# Tuning a nanobody against thiamine-phosphate pyrophosphorylase

Target, thiamine-phosphate pyrophosphorylase from Actinomycetes: MLELTCAVAEAVHAARPATRVLVDDRPDVAWAARSRGAAVHGVHLGQDDLPVADARALLGPEAIVGLTTGTPELVRAAEAQRDLLDYIGAGPYRRTPTKESGREPLGVDGYPELVAATALPIVAIGDVTCADAAALAGTGVAGVALVRAVMEAEDPGAVVREVLAGFGALPSRFPYFPVIVKYPRDDRSEKS

Starting nanobody binder, numbered sequentially along the chain: QVQLVESGGGLVQAGGSLRLSCAASGYISSIEVMGWFRQAPGKEREGVAAMTVTTGYALYADSVKGRFTISRDKGKNTVYLQMDSLKPEDTATYYCAARTKKNETHDYDHWGQGTQVTVSS

Predicted starting complex, target first:
Amino acid sequence: MLELTCAVAEAVHAARPATRVLVDDRPDVAWAARSRGAAVHGVHLGQDDLPVADARALLGPEAIVGLTTGTPELVRAAEAQRDLLDYIGAGPYRRTPTKESGREPLGVDGYPELVAATALPIVAIGDVTCADAAALAGTGVAGVALVRAVMEAEDPGAVVREVLAGFGALPSRFPYFPVIVKYPRDDRSEKS
Amino acid sequence: QVQLVESGGGLVQAGGSLRLSCAASGYISSIEVMGWFRQAPGKEREGVAAMTVTTGYALYADSVKGRFTISRDKGKNTVYLQMDSLKPEDTATYYCAARTKKNETHDYDHWGQGTQVTVSS
């Protein structure tokens, strides 16, 4: 996991130095990669992962730290910690194949309430496609997570350009934040 | 300013144990994270374990999980690394390091001189 993360970070940096590389769910992997000088820029945390304050302290002031939410209650809790966060994810947008949240999908109509509850940039997550991006941009979210859509596309650059065009056409309360979320796999094969 | 002093290194047989200590002095209230790093000859320095000061949250490199434990004695401003089931590949110079709240970089800004750990087969 660590070696793959470092290799991906090196390849991304060589191809596009401006692209940010975040580690999903594993602040220990992000910490280890950064301690070896890899171009890993931060983490995206779930509610059951390391607390935001500890992740911020561990990774330092320049790391990007994001947190998954999906309800007004969770968004308000994240707003209370806004000095420690760079963005929040909100989802699931659509019912995901992985069932990680168990929450009802937000859809387009679920985001305006969440956007109103915080000054933090919101990234829509949970099986978002390129076709969804324009409708989501109108809700006030700062961005979308398209990892599955980009990974499956014949022309990933065209997908990214179309998403950016949708967001560029609308006012935003926050800096636009194109985030590439990497899924480093923990060993979740439940060893007995 | 923060000063860090390691102790407890030495020679040990494979399968054995050592406990490293790191005494912190000076502006210790500014310390946010304490960590242990190691460097074997001809290799790059690597993180071994780290602990947040506020909540005591600990994390470890995959290579040492289940064998090493980082802990802290708040009353003595000392951080420990308990090293069990030692292997020859754990042979390295071990450094204590700290990040302070006012550090504007990603890196640890205070380092000890290091203590040698040698694991014989």

All structures and binding effects here are model predictions, so experiments might show something different.

## 1. Arg99Ile/Glu104Lys

Problem: What does Arg99Ile/Glu104Lys do to the starting design's binding?

Solution: Predicted binding drops sharply, with no reliable pose. In the binder's CDR3, Arg99 hydrogen-bonds to the backbone of target Ala57 and Leu58, while Glu104 only grazes the target. Isoleucine's side chain cannot donate those bonds, a plausible cause, though neither mutation is tested alone.

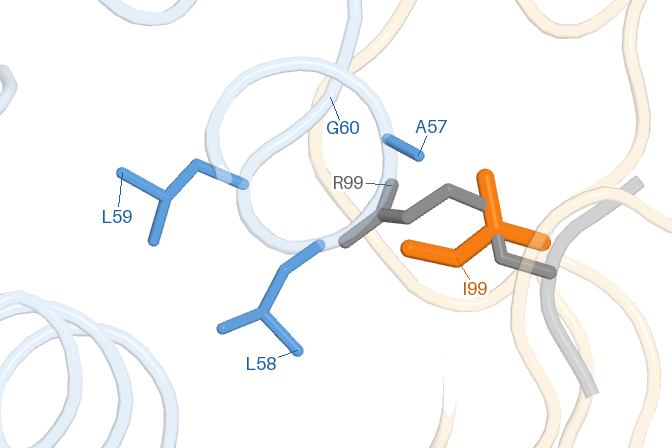
Arg99Ile near target Ala57, Leu58 and Gly60, with the old side chain gray, the new one orange and target residues blue. The close-ups each come from a single predicted structure, whose polar contacts are dashed; a bond that most other predictions lack is treated as absent in the text.

## 2. Tyr57Asn/Leu59Asn/Arg99Ile

Problem: Does Tyr57Asn/Leu59Asn/Arg99Ile damage the interface?

Solution: Yes, modelled binding suffers badly, and the placement becomes uncertain. In CDR2, binder Tyr57 rests against target Leu50, Pro51 and Asp54, and binder Leu59 against target Asp28, Trp31 and Leu58. Small, polar asparagines may suit these largely hydrophobic surfaces poorly, but Arg99 is missing too.

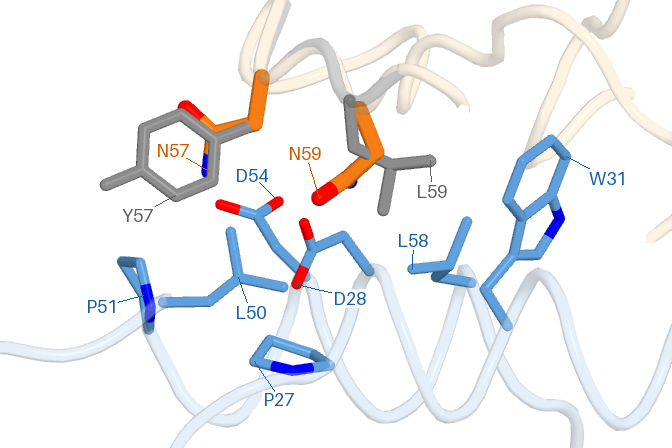
Leu59Asn and Tyr57Asn, laid onto the earlier pose, near target Trp31, Leu50, Asp54 and Leu58.

## 3. Leu59Glu/Arg99Ile/Tyr108Met

Problem: How does Leu59Glu/Arg99Ile/Tyr108Met compare with the running best?

Solution: It is predicted to bind far worse, with no convincing pose. Glutamate would bring negative charge near target Asp28, and methionine cannot reproduce the hydrogen bond from CDR3's Tyr108 to target Trp31. Either could compound the loss of Arg99.

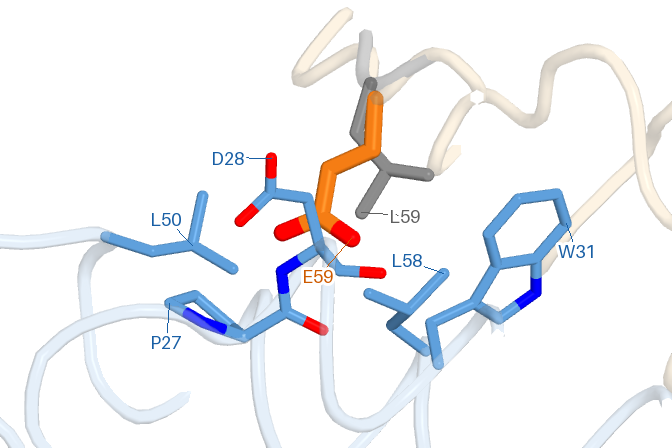
Leu59Glu, laid onto the earlier pose, near target Asp28, Trp31 and Leu58.

## 4. Thr55Arg

Problem: What is the binding consequence of Thr55Arg?

Solution: Predicted binding is enhanced. Thr55, in the binder's CDR2, touches and hydrogen-bonds to target Asp54. Arginine keeps the contact and forms a salt bridge instead, so charge pairing probably explains the gain. This variant becomes the running best.

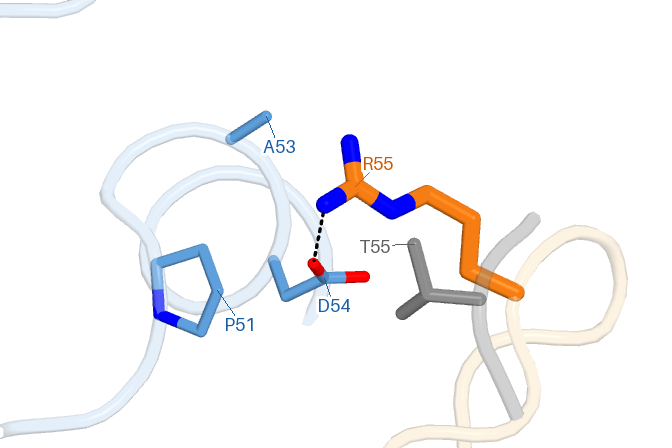
Thr55Arg near target Pro51, Ala53 and Asp54.

## 5. Thr52His

Problem: Does Thr52His harm the interface?

Solution: Yes, computed binding is much worse, and no dependable pose emerges. The binder's Thr52, in CDR2, hydrogen-bonds to target Asp54 and sits against target Leu58. A bulkier ring may not fit among this design's neighboring side chains.

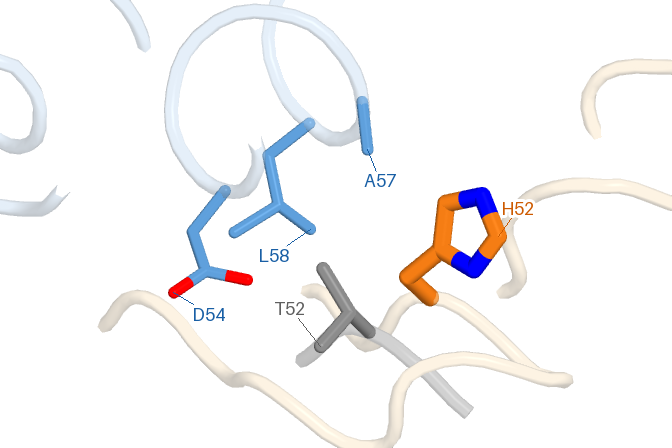
Thr52His near target Asp54, Ala57 and Leu58.

## 6. Thr52Gly/Arg55Trp/Glu104Tyr

Problem: After Thr52Gly/Arg55Trp/Glu104Tyr, how does the binder compare with the running best?

Solution: It is expected to bind far worse, and its position is unresolved. Glycine removes Thr52's hydroxyl and tryptophan removes Arg55's charge. Losing both polar links to target Asp54 seems likelier to matter than replacing the binder's peripheral Glu104.

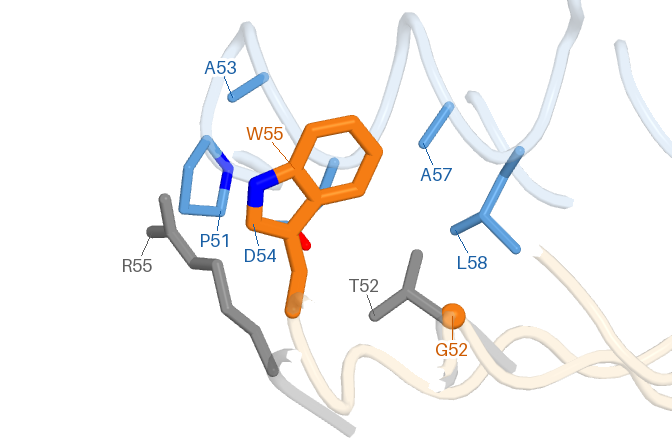
Arg55Trp and Thr52Gly, laid onto the earlier pose, near target Asp54, Ala57 and Leu58.

## 7. Thr52Val

Problem: What does Thr52Val mean for binding?

Solution: Predicted binding is reduced. Valine has threonine's shape without its hydroxyl, and it nestles against target Ala57 and Leu58 but leaves Asp54. Over in CDR3, binder His106 also loses a hydrogen bond and packing with target Glu62, so the cost may not be purely local.

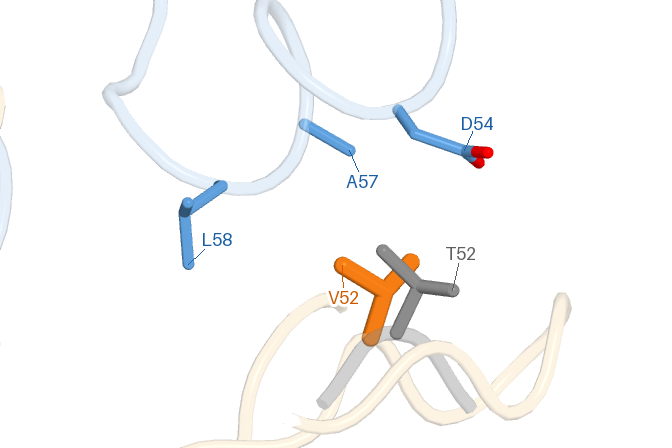
Thr52Val near target Asp54, Ala57 and Leu58.

## 8. Arg55Leu/Arg99Gln

Problem: Does Arg55Leu/Arg99Gln weaken the interface?

Solution: Yes, modelled binding falls steeply, leaving no trustworthy pose. Leucine cannot pair with target Asp54. Glutamine can donate hydrogen bonds, but being shorter and neutral, it may not replace Arg99's hold on the target backbone.

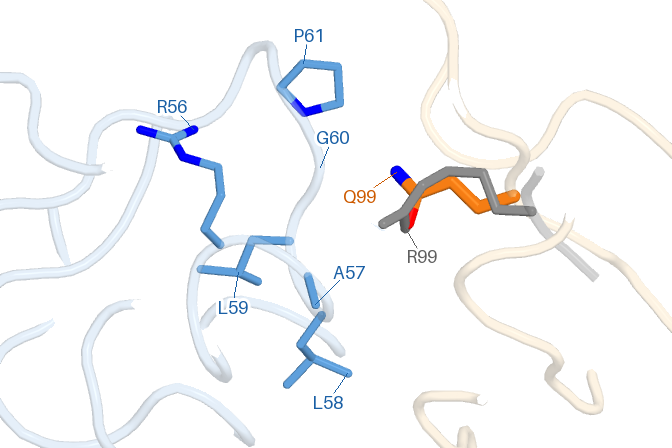
Arg99Gln near target Ala57, Leu58 and Gly60.

## 9. His106Tyr

Problem: How does His106Tyr measure up to the running best?

Solution: It is predicted to bind worse. Binder His106 lies against target Arg34 and Glu62, hydrogen-bonding to the glutamate through both side chain and backbone. Tyrosine keeps no consistent target contact, suggesting that the larger ring cannot occupy the same niche.

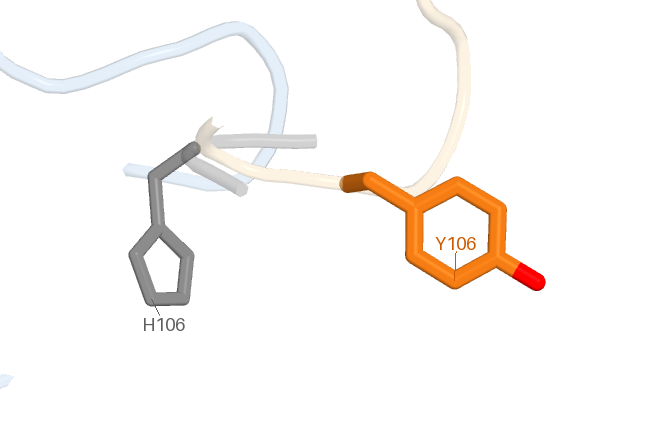
His106Tyr, with the old binder laid onto the new pose.

## 10. Ala50Gly/Tyr57Asp

Problem: What effect does Ala50Gly/Tyr57Asp have on binding?

Solution: Computed binding is greatly reduced, with no clear docking position. Glycine removes the methyl group that CDR2's Ala50 sets against target Trp31. Aspartate replaces Tyr57's ring with a negative charge near target Asp54, inviting repulsion. Either could be responsible.

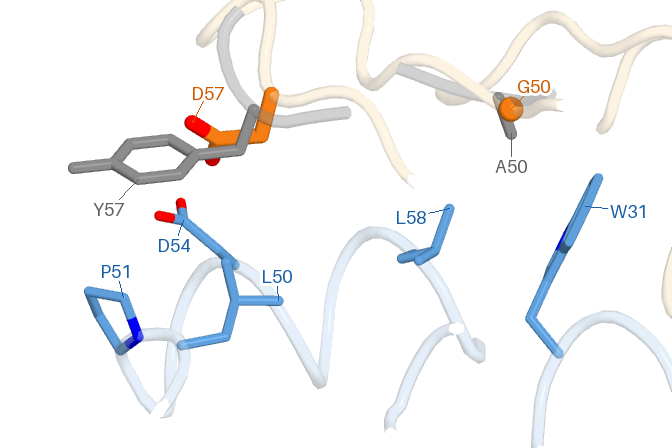
Tyr57Asp and Ala50Gly near target Trp31, Leu50 and Asp54.

## 11. Thr52Phe/Tyr57Ala/Asn103Asp

Problem: Does Thr52Phe/Tyr57Ala/Asn103Asp hurt the interface?

Solution: Yes, predicted binding suffers heavily, and the pose is unreliable. Phenylalanine puts a large nonpolar ring where Thr52 bonds to target Asp54, and alanine strips away Tyr57's ring. CDR3's Asn103 only skims target Pro61, so the CDR2 mutations are the likelier causes.

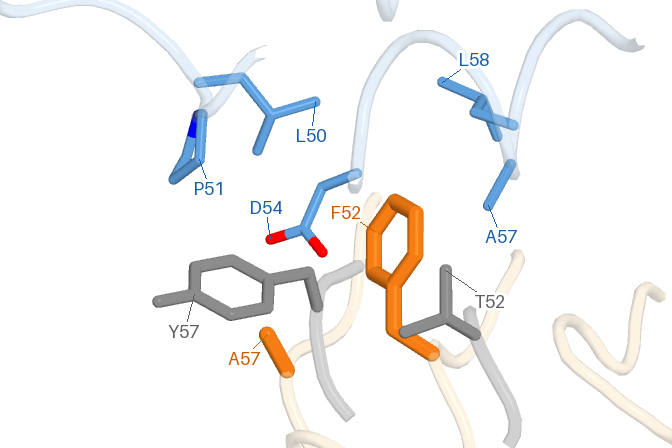
Thr52Phe and Tyr57Ala near target Leu50, Asp54 and Leu58.

## 12. Arg55Ser/Tyr57Arg/Glu104Lys

Problem: Following Arg55Ser/Tyr57Arg/Glu104Lys, how does binding compare with the running best?

Solution: It is predicted to be far better. Binder Arg57 keeps tyrosine's contacts with target Leu50, Pro51 and Asp54 and takes over the salt bridge to Asp54. Ser55 hydrogen-bonds to that aspartate, while Thr52 stops doing so. Lys104, like the glutamate before it, merely brushes target Pro61 and Glu62.

The CDR2 rearrangement may explain the gain, though a more positive binder could also suit this acidic surface. All three mutations carry forward.

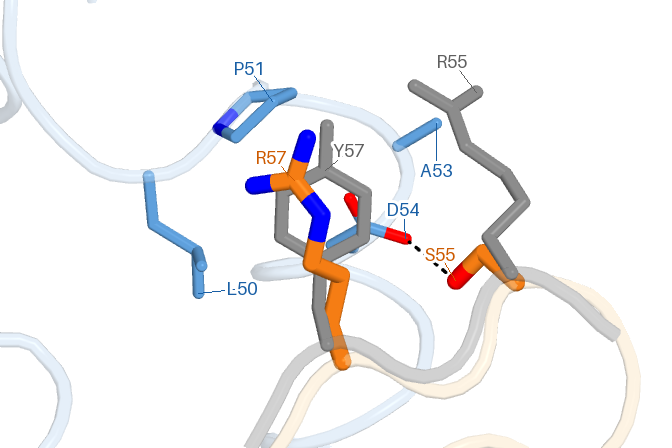
Tyr57Arg and Arg55Ser near target Leu50, Pro51 and Asp54.

## 13. Ser55Asn/Arg57Gly/Thr105Arg

Problem: How does Ser55Asn/Arg57Gly/Thr105Arg affect binding?

Solution: Predicted binding is essentially unaltered. Glycine gives up Arg57's salt bridge and packing, but Asn55 keeps a hydrogen bond to target Asp54, Thr52 regains one, and binder Leu59 reaches target Leu50. These may compensate. CDR3's position 105 stays peripheral, and binder Glu46 loses contact with target Arg36. The running best stands.

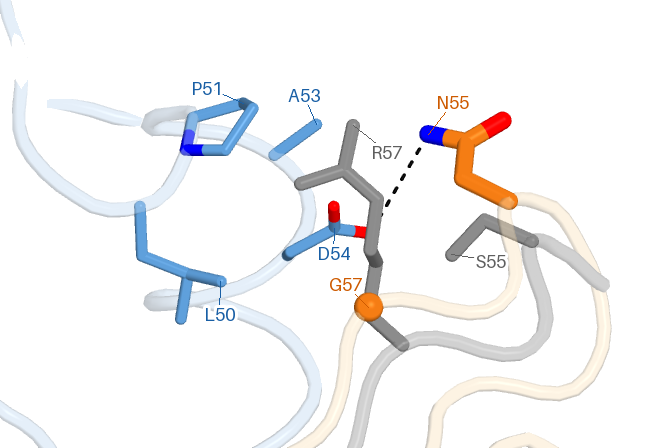
Arg57Gly and Ser55Asn near target Leu50, Pro51 and Asp54.

## 14. Thr52His/Asn103Ser

Problem: Does Thr52His/Asn103Ser damage the interface?

Solution: No, modelled binding benefits, and both mutations carry forward. Where binder Thr52 contacts only target Leu58, histidine adds packing on Ala57 and a hydrogen bond to Asp54. Ser103, like Asn103, hardly meets target Pro61. Binder His106 gains a bond to target Arg34's backbone, although Arg57 loses its salt bridge and Glu46 its contact with target Arg36.

Thr52His is strongly disfavored in variant 5. Perhaps the binder's smaller Ser55 now leaves room, but positions 57, 103 and 104 also differ.

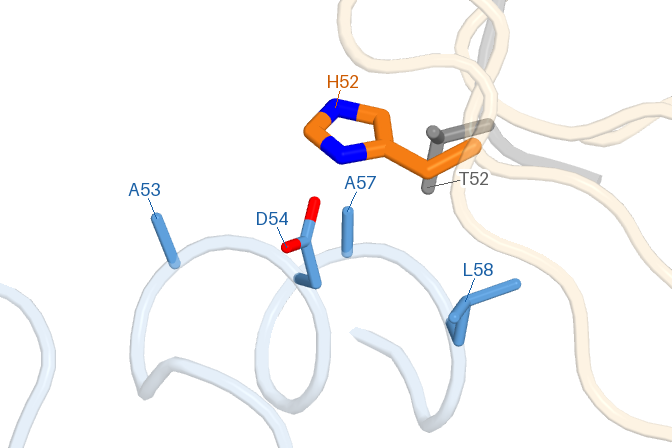
Thr52His near target Asp54, Ala57 and Leu58.

## 15. Glu32Thr/His106Arg/Tyr108Leu

Problem: How does Glu32Thr/His106Arg/Tyr108Leu compare with the running best?

Solution: It is expected to bind far worse, with no settled pose. Arginine replaces His106's compact ring with a long cation near target Arg34, leucine cannot make Tyr108's hydrogen bond to target Trp31, and threonine shortens CDR1's Glu32, which contacts target Ala57. Any of these could contribute.

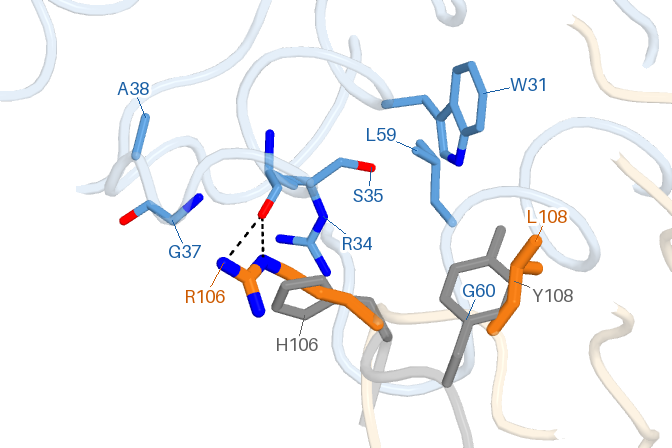
His106Arg and Tyr108Leu near target Trp31, Arg34 and Ser35.

## 16. Ser103Ile/Tyr108Val

Problem: What is the effect of Ser103Ile/Tyr108Val on binding?

Solution: Computed binding is sharply reduced, and the pose is again doubtful. Binder Ser103 has little contact to lose, so suspicion falls on Tyr108 and its bond to target Trp31, though isoleucine might also disturb the loop.

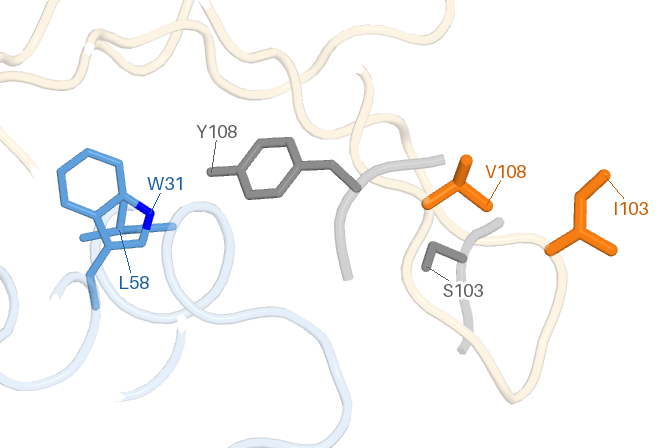
Tyr108Val and Ser103Ile, with target Trp31 and Leu58.

## 17. Arg57Lys

Problem: Does Arg57Lys impair the interface?

Solution: No, predicted binding holds about level. Lysine loses contact with target Pro51 but still lies along Leu50 and Asp54, so a similar long, positive side chain seems to serve equally well. The running best keeps arginine.

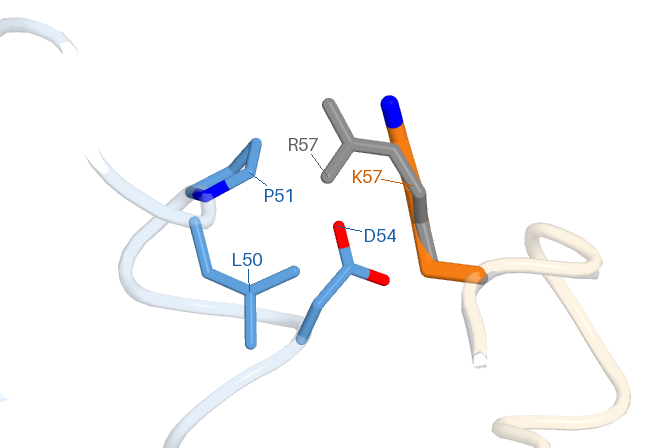
Arg57Lys near target Leu50, Pro51 and Asp54.

## 18. Thr105Asp

Problem: After Thr105Asp, how does the binder compare with the running best?

Solution: It is predicted to bind worse. Binder Thr105 only grazes target Pro61 and Glu62, whereas aspartate presses against Glu62. Neighboring His106 loses hydrogen bonds to target Arg34 and Glu62, suggesting that the like charges unsettle the loop.

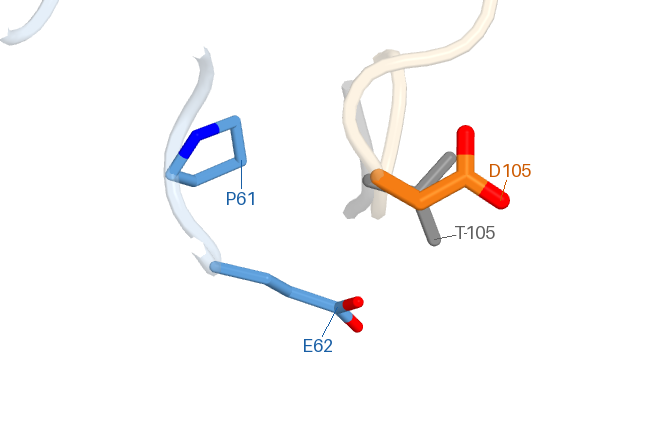
Thr105Asp near target Pro61 and Glu62.

## What this target wants

The overall best is variant 14, which carries Thr52His/Thr55Ser/Tyr57Arg/Asn103Ser/Glu104Lys and is predicted to bind far better than the start.

Final sequence: QVQLVESGGGLVQAGGSLRLSCAASGYISSIEVMGWFRQAPGKEREGVAAMHVTSGRALYADSVKGRFTISRDKGKNTVYLQMDSLKPEDTATYYCAARTKKSKTHDYDHWGQGTQVTVSS

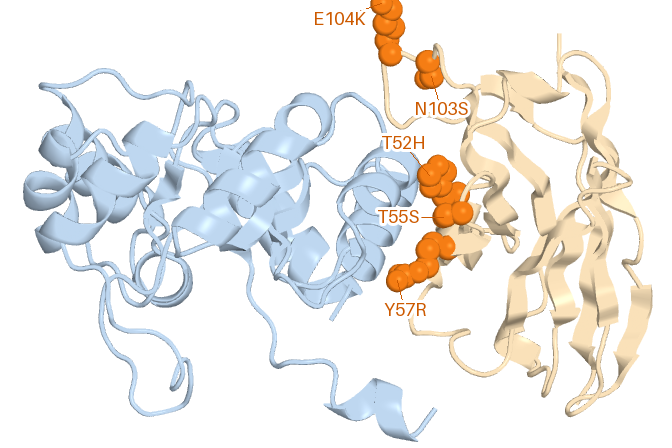
The final complex, with the target pale blue, the binder pale orange and side chains that differ from the start as orange spheres.

In CDR2, the predictions favor hydrogen-bond donors around target Asp54: His52 and Ser55, with arginine or lysine at binder position 57. These positions appear interdependent, since the value of His52 changes with its surroundings and even Gly57 is tolerated in one combination.

They also favor keeping the binder's Ala50 and Leu59 against target Trp31, and three CDR3 anchors: Arg99 for the backbone of target Ala57 and Leu58, His106 for target Arg34 and Glu62, and Tyr108 for target Trp31. Of these five, only His106 is mutated alone, so the case for the others is less direct.

Binder positions 103 and 104 make little contact and accept serine and lysine. The predictions argue against purely nonpolar replacements at 52 and 55, larger residues at 106, and new negative charges facing target Asp28, Asp54 or Glu62.